Researcher: The target is a three-helix bundle dimerization domain-containing protein from an unclassified Streptomyces: MLIEPDEDVAIQRVAARLGASCGGARTPSEVETAVAMAYASLRAVRIRVYVPVLVERKARRILREHGGRTPVSRLGGSSGCESA

The starting binder is a nanobody, numbered sequentially rather than by an antibody scheme: QVQLVESGGGPVEAGGSLRLSCAASGRISSDMLFAWFRQAPGKEREFLSVLHPSLPFTSIADSVKGRFTMSRDPAKITVYLQMNGLKPEDTAVYYCAAITIRRVLSSSNFYEPADWGQGTQVTVSS

The two are predicted to dock like this:
Amino acid sequence: MLIEPDEDVAIQRVAARLGASCGGARTPSEVETAVAMAYASLRAVRIRVYVPVLVERKARRILREHGGRTPVSRLGGSSGCESA
Amino acid sequence: QVQLVESGGGPVEAGGSLRLSCAASGRISSDMLFAWFRQAPGKEREFLSVLHPSLPFTSIADSVKGRFTMSRDPAKITVYLQMNGLKPEDTAVYYCAAITIRRVLSSSNFYEPADWGQGTQVTVSS
Repeated sequence: MLIEPDEDVAIQRVAARLGASCGGARTPSEVETAVAMAYASLRAVRIRVYVPVLVERKARRILREHGGRTPVSRLGGSSGCESA
Repeated sequence: QVQLVESGGGPVEAGGSLRLSCAASGRISSDMLFAWFRQAPGKEREFLSVLHPSLPFTSIADSVKGRFTMSRDPAKITVYLQMNGLKPEDTAVYYCAAITIRRVLSSSNFYEPADWGQGTQVTVSS
């Protein structure tokens, strides 16, 4: 059974959104890796409609938990990697 | 192609520990992710953990967080899953997987199979 083209586009848009919002704190390679790790973690899930939302949340969590090039303010979070 | 061989499974008493190994050989690339999954009888395959070989990024499923830890041997192409506090519900076949970041991000290619190992059985008795 084919994966719907909409999932592929949605994951690409997640990666673009994180790249734009995290670019000051993270390299493009780090953002791409976090998205790929989040997406790979959902590879076995049967019901796919929430996958793009879950990928974005998991990728942000990965990036937040593993520090960045720019120090994170205790009061304001990291620049460019805030929750939507 | 990457070949993956899991080992270290077997019977264990509840509360015990096991360390699974996954030896990788063949075409290993710098953009490759390594992951552990498991499949209990009658259930769908479940994600456990993923790591990147170079970046300090890891992710682990909430269901096993605090009990399972994934790691790698930097001198070998081997990844590990340390499993502590084992419970009967952890009984499953455990699979190692390898997949490139580009293949993951190009899902329109029909879920090109991640390279999977053959699996190692873990059986937790009470």

Where do they meet?

Modeller: Mainly along a target helix carrying E32, T33, A36 and M37, which all three binder CDR loops touch. CDR2 also reaches target I62 and H66, while CDR3 and the framework meet a target loop bearing R43 and R46. None of these binders has been made or tested; structures and binding effects alike are predictions.

Researcher: Where does the binder mutant L105T stand relative to the starting design?

Modeller: Level in predicted binding, so it is not kept. In CDR3, leucine rests against target E32, V35 and A36, while the smaller, polar threonine makes no lasting contact. That packing appears dispensable here.

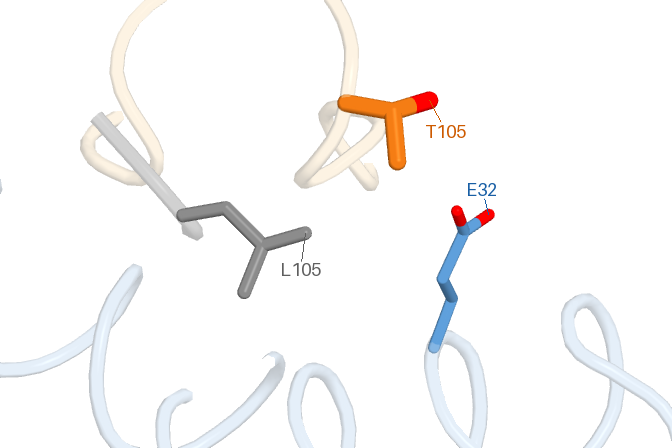
L105T near target E32, with the old binder overlaid on the new pose, the old side chain gray, the new one orange and target residues blue. Each close-up shows one of several predicted models, with close polar atoms joined by dashes; a bond that most other predictions lack is treated as absent in the text.

Researcher: After I101V/F110P/Y111N in CDR3, does the binder attach better?

Modeller: Yes, it is predicted to, and it becomes the best design so far. Valine keeps isoleucine's contacts with target E32, T33 and A36, and position 111 still only grazes target R43. Proline meets target R48, where phenylalanine had no stable partner. It may also help shape the loop, but the three mutations share the credit.

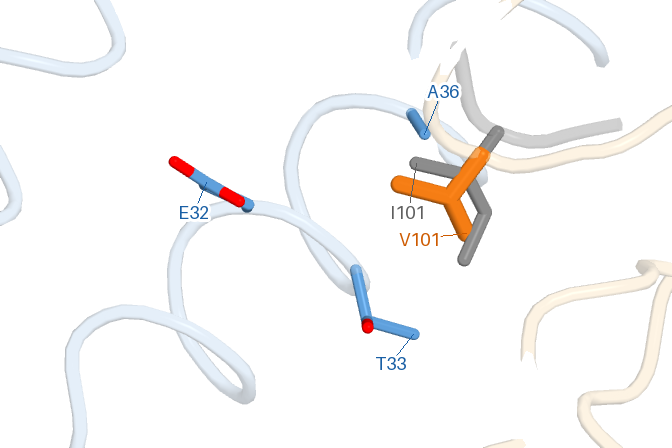
I101V with target E32, T33 and A36.

Researcher: True or false: S59D/L105D/E112D would outperform the best design so far.

Modeller: False, it is expected to underperform. Binder D59 trades packing on target I62 for a salt bridge to K58, and D112 swaps a backbone hydrogen bond to target R43 for a salt bridge. However, D105 replaces hydrophobic packing with a negative charge beside target E32, and binder D62 loses its bridge to target R61. These costs may outweigh the new pairings.

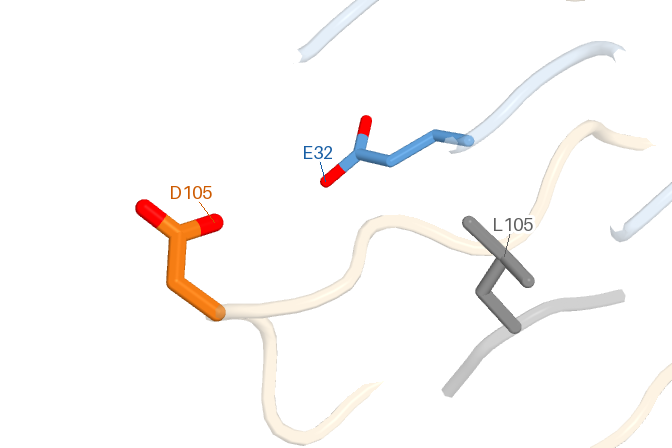
L105D near target E32, with the old binder overlaid on the new pose.

Researcher: Is the S107G/E112D version a better binder?

Modeller: Yes, it is the better binder in the predictions, and both mutations carry forward. Serine 107 brushes target D8; glycine brushes D8 and Y39. Position 112 gives up its backbone hydrogen bond to target R43, but binder N109 gains one and P110 settles against that arginine. Glycine's flexibility may let CDR3 rearrange, though neither mutation appears alone.

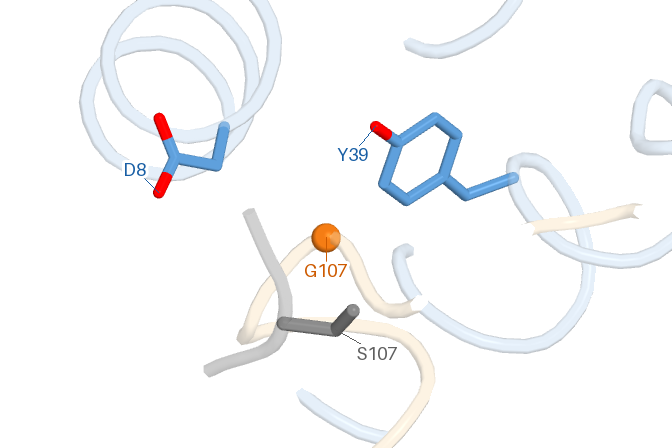
S107G with target D8 and Y39.

Researcher: Where does S106R stand against the best design so far?

Modeller: Behind it in predicted binding. Like serine, this CDR3 arginine only skims target D8, forming no salt bridge. Binder F37 gains contact with target R43, but N109 loses its hydrogen bond there, which may contribute.

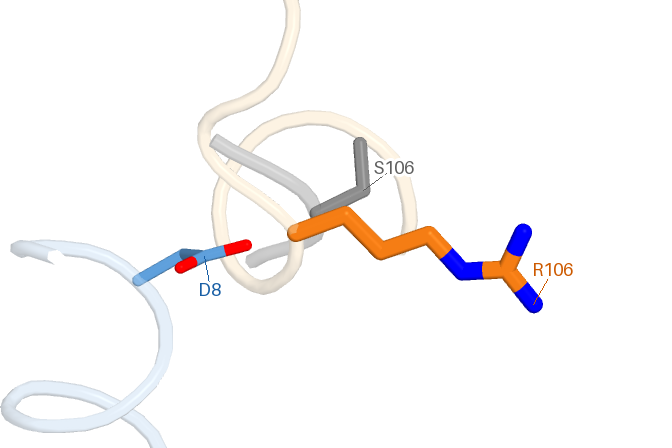
S106R with target D8.

Researcher: Does L51Y/F57V/S59E in CDR2 make the binder attach better?

Modeller: No, modelled attachment is about as before, so it is set aside. Position 51 loses a faint touch on target M37. Binder F57 spans target E30, T33, A34, M37, I62, L63 and H66, whereas valine reaches only H66. Binder E59 retains target I62 and adds a salt bridge to R61, though near the like-charged E65. That bridge, with new packing by binder H52 and L55 on target M37, may compensate for the missing ring.

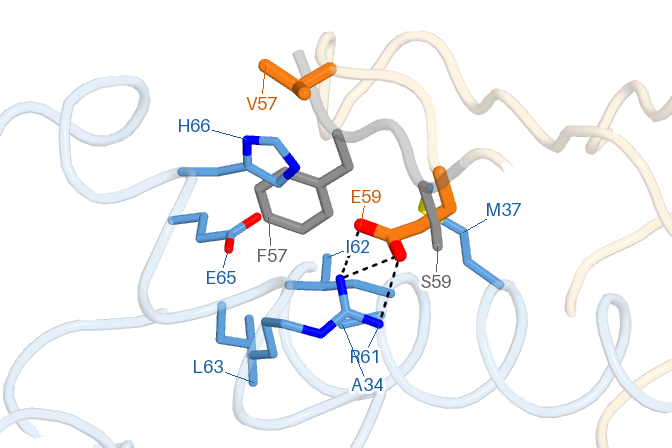
F57V and S59E with target M37, R61, I62, E65 and H66.

Researcher: True or false: F57T/L105D would outperform the best design so far.

Modeller: False, it is predicted to bind far worse. Threonine retains only target H66 from phenylalanine's broad patch, aspartate loses leucine's hold on target E32, V35 and A36, and the binder shifts position. Making hydrophobic residues polar in both CDR2 and CDR3 probably removes too much support at once.

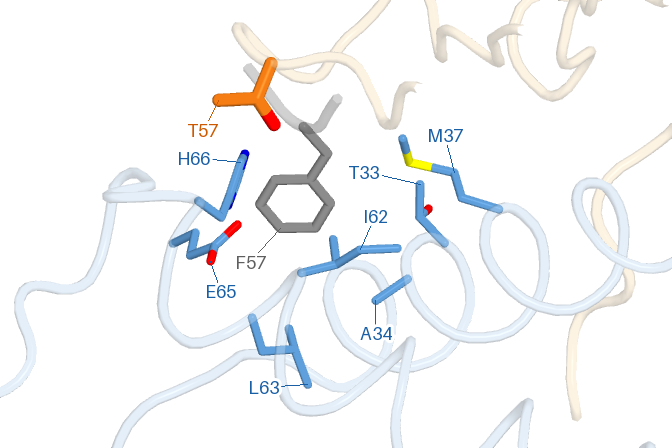
F57T with target T33, M37, I62, L63 and H66.

Researcher: Is L55Y/F57Y/S108L a better binder?

Modeller: No, it is computed to be a poorer one. Tyrosine 55 loses leucine's contacts with target E30 and T33, and tyrosine 57 keeps only M37 and H66. In CDR3, L108 lies against target Y39 and R43, replacing serine's backbone hydrogen bond to R43. The tyrosines may fit the helical surface poorly, but their effects are not isolated.

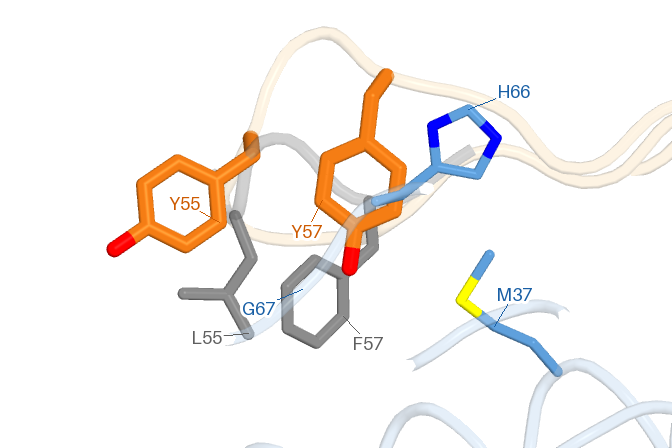
F57Y and L55Y with target M37, H66 and G67, with the old binder overlaid on the new pose.

Researcher: Where does L33T/V104N/L105M stand?

Modeller: Far behind in predicted binding. Beforehand, L33 in CDR1 covers target A36 and M37, V104 covers target A36, Y39 and A40, and L105 lies alongside. The mutant cannot be placed reliably, so its contacts are unknown. Polar threonine and asparagine plausibly suit this largely nonpolar patch badly.

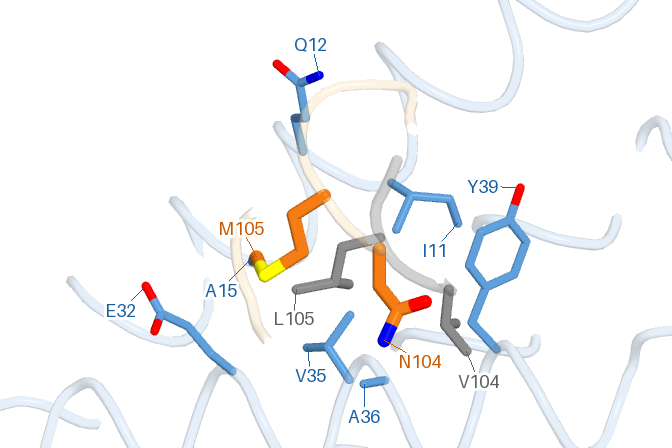
L105M and V104N with target E32, V35, A36 and Y39.

Researcher: After L33Y/P56K/S59I, does the binder attach better?

Modeller: No, it is expected to attach far less well. The original residues supply packing on target A36 and M37, a backbone hydrogen bond to H66, and packing on I62, respectively. No trustworthy arrangement emerges for the mutant. Tyrosine might crowd the helix, or losing proline might loosen CDR2, but both are conjecture.

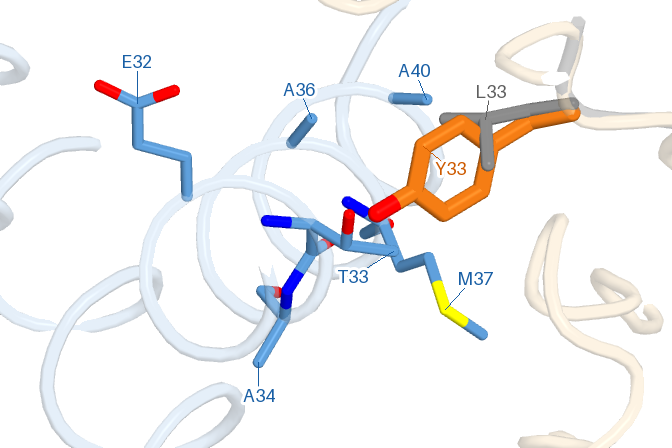
L33Y overlaid on the earlier design's pose, with target T33, A36, M37 and A40.

Researcher: True or false: L55I/G107E/P110N would outperform the best design so far.

Modeller: False, the prediction is a tie, and nothing carries forward. Isoleucine keeps leucine's contacts with target E30 and T33 and adds S29. Position 107 still hardly reaches target D8. Asparagine loses proline's packing on target R43, and binder N109 loses its hydrogen bond there. Gains and losses may cancel.

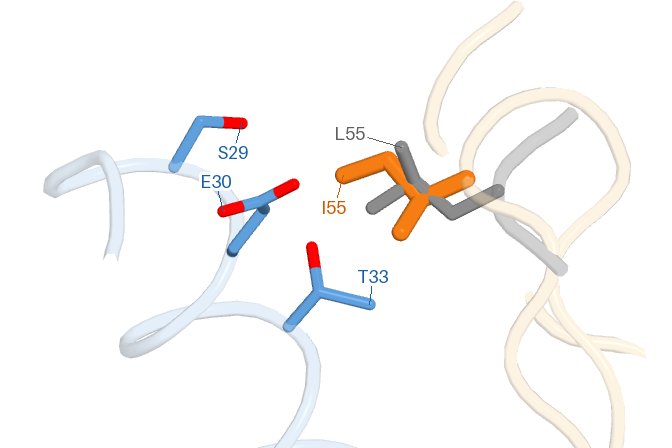
L55I with target S29, E30 and T33.

Researcher: Is S59A/S108D a better binder?

Modeller: No, it is predicted to be poorer. Alanine touches target I62 just as serine does. The clearer change is in CDR3, where position 108 moves its backbone hydrogen bond from target R43 to Q12. Binder N109 also lets go of R43, and V104 of target A40, suggesting a less favorable seating of the loop.

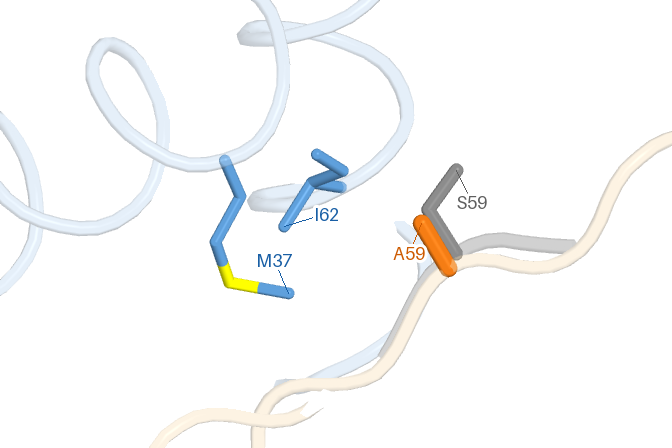
S59A with target M37 and I62.

Researcher: Where does L105V/S106I stand?

Modeller: Behind the best design so far in modelled binding. Valine leaves leucine's patch on target E32, V35 and A36 and merely grazes D8 and Q12, while isoleucine loses serine's faint contact with D8. Since L105T was tolerated earlier, lost packing alone is a weak explanation. Adjacent beta-branched residues may constrain the loop, whose N109 bond to target R43 also disappears.

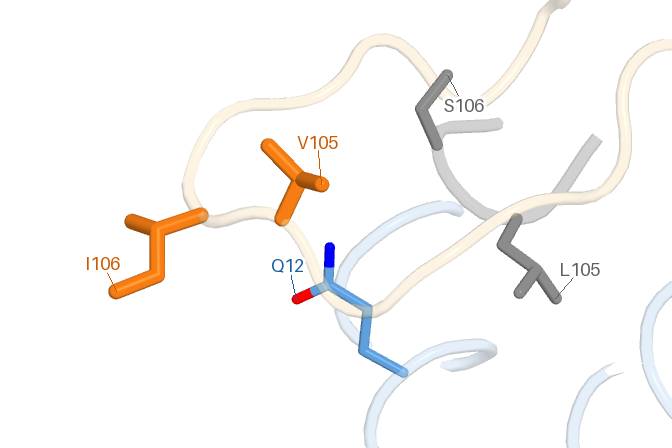
L105V and S106I near target Q12, with the old binder overlaid on the new pose.

Researcher: Does F57L make the binder attach better?

Modeller: No, predicted attachment is about the same, so phenylalanine stays. Leucine holds target E30, T33, M37 and H66 while giving up A34, I62 and L63. A sizeable hydrophobic side chain seems sufficient here without an aromatic ring.

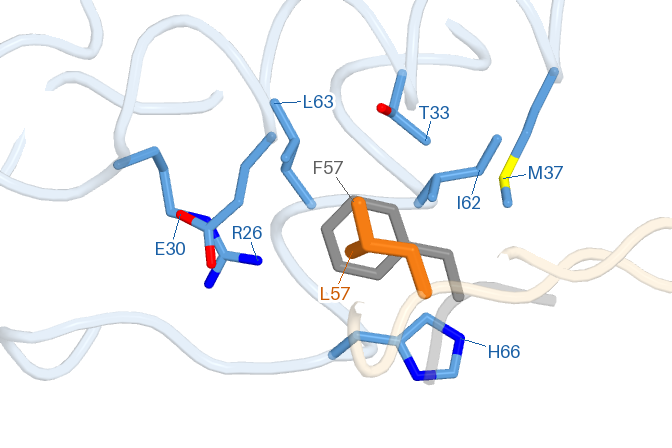
F57L with target E30, T33, M37, I62, L63 and H66.

Researcher: True or false: T58H/P110E would outperform the best design so far.

Modeller: False, it is expected to underperform. In CDR2, histidine keeps threonine's backbone hydrogen bond to target H66 and adds packing there. Glutamate loses proline's contact with target R43 without forming a salt bridge, and binder N109 loses its bond too. The cost may lie in CDR3, although P110N appeared in a mutant that tied despite similar losses.

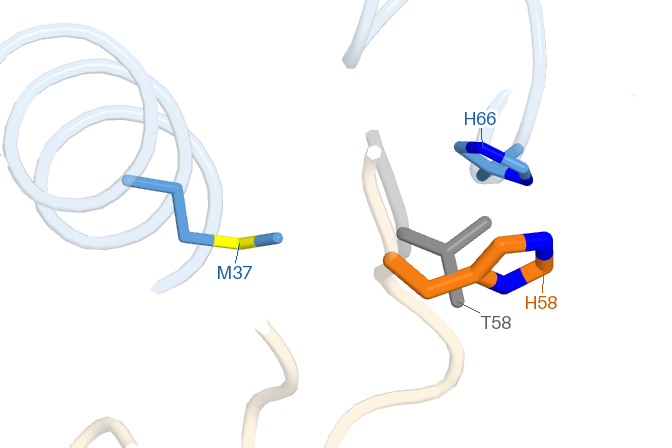
T58H with target M37 and H66.

Researcher: Is L33A/V50I/P110E a better binder?

Modeller: No, it is modelled as poorer. Alanine loses leucine's reach to target A36 and M37, while isoleucine in CDR2 preserves valine's contact with M37. Glutamate only skims target R43, and the binder's N109 bond is again absent. Reduced cover of the helix and a looser hold on R43 could both contribute.

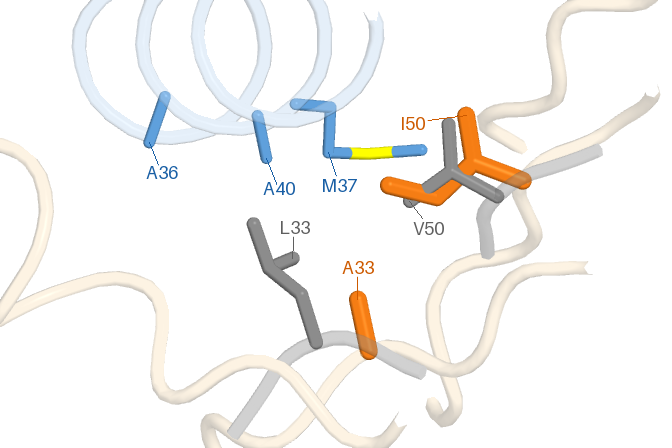
L33A and V50I with target A36, M37 and A40.

Researcher: Where does P53W in CDR2 stand?

Modeller: Ahead in predicted binding, so it is kept. Neither proline nor tryptophan makes a persistent target contact, and binder F57 loses its touch on target A34. The contacts do not explain the gain; a change in the loop's preferred shape is one possibility.

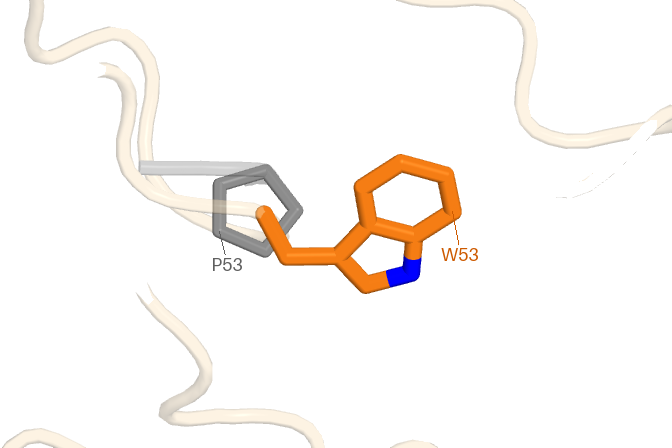
P53W, with no target residue close enough to be drawn.

Researcher: After S59L/V104Y/S106Y, does the binder attach better?

Modeller: No, it is predicted to attach about as before, so these are not kept. Leucine adds target M37 to the I62 contact, and Y104 adds target A40 to A36 and Y39. Where serine grazed target D8, Y106 lies against Q12 and E32 and hydrogen bonds to E32. However, binder L105 loses target V35, and N109 and P110 release target R43, perhaps offsetting those gains.

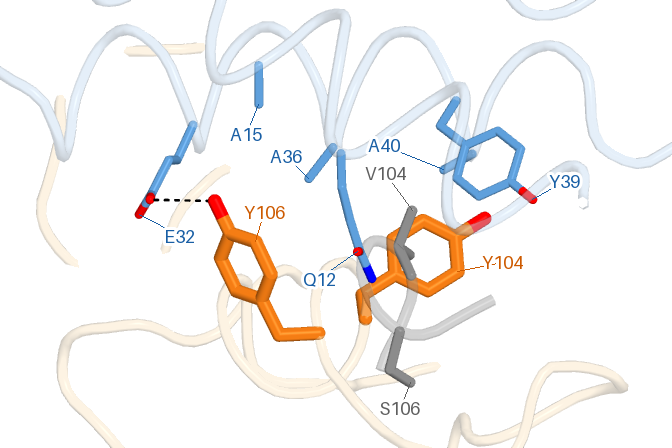
V104Y and S106Y with target Q12, E32, A36, Y39 and A40.

Researcher: Which design is best overall?

Modeller: The one carrying P53W/I101V/S107G/F110P/Y111N/E112D, predicted to bind far better than the start, with a confidently modelled interface: QVQLVESGGGPVEAGGSLRLSCAASGRISSDMLFAWFRQAPGKEREFLSVLHWSLPFTSIADSVKGRFTMSRDPAKITVYLQMNGLKPEDTAVYYCAAITVRRVLSGSNPNDPADWGQGTQVTVSS

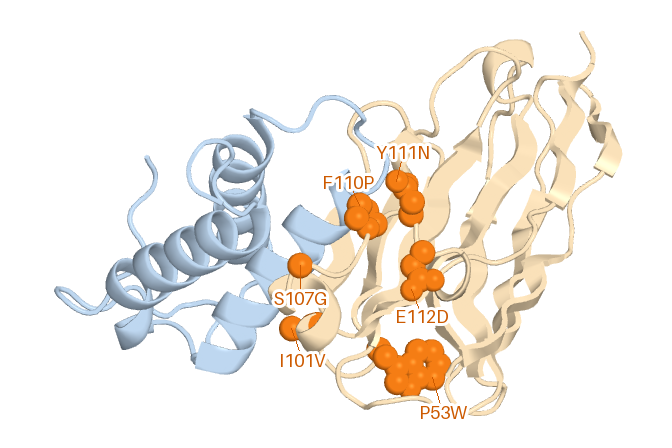
The whole final complex, with the target pale blue, the binder pale orange and side chains that differ from the start as orange spheres.

Researcher: What does this target want from a binder?

Modeller: The predictions favor hydrophobic cover of the target helix around T33, A36 and M37, supplied by binder L33, V50, L55, F57, V101, V104 and L105. There is some latitude, since leucine at 57 and threonine at 105 are each tolerated alone. Every mutant replacing L33 fares worse, though always with other mutations present. At the edges, binder E44, D62 and D115 pair with target R46, R61 and R43, respectively.

They also favor a CDR3 that meets target R43 through backbone hydrogen bonds and proline packing, as N109 and P110 do in the loop carrying G107 and D112. Tryptophan is preferred to proline at binder position 53, for reasons the contacts leave open.

Judging mostly from combined mutations, the predictions argue against making several hydrophobic contacts polar together, and against aspartate at binder 105, glutamate at 110, arginine at 106 or paired tyrosines at 55 and 57. An added contact or salt bridge should always be weighed against what the rest of the interface gives up.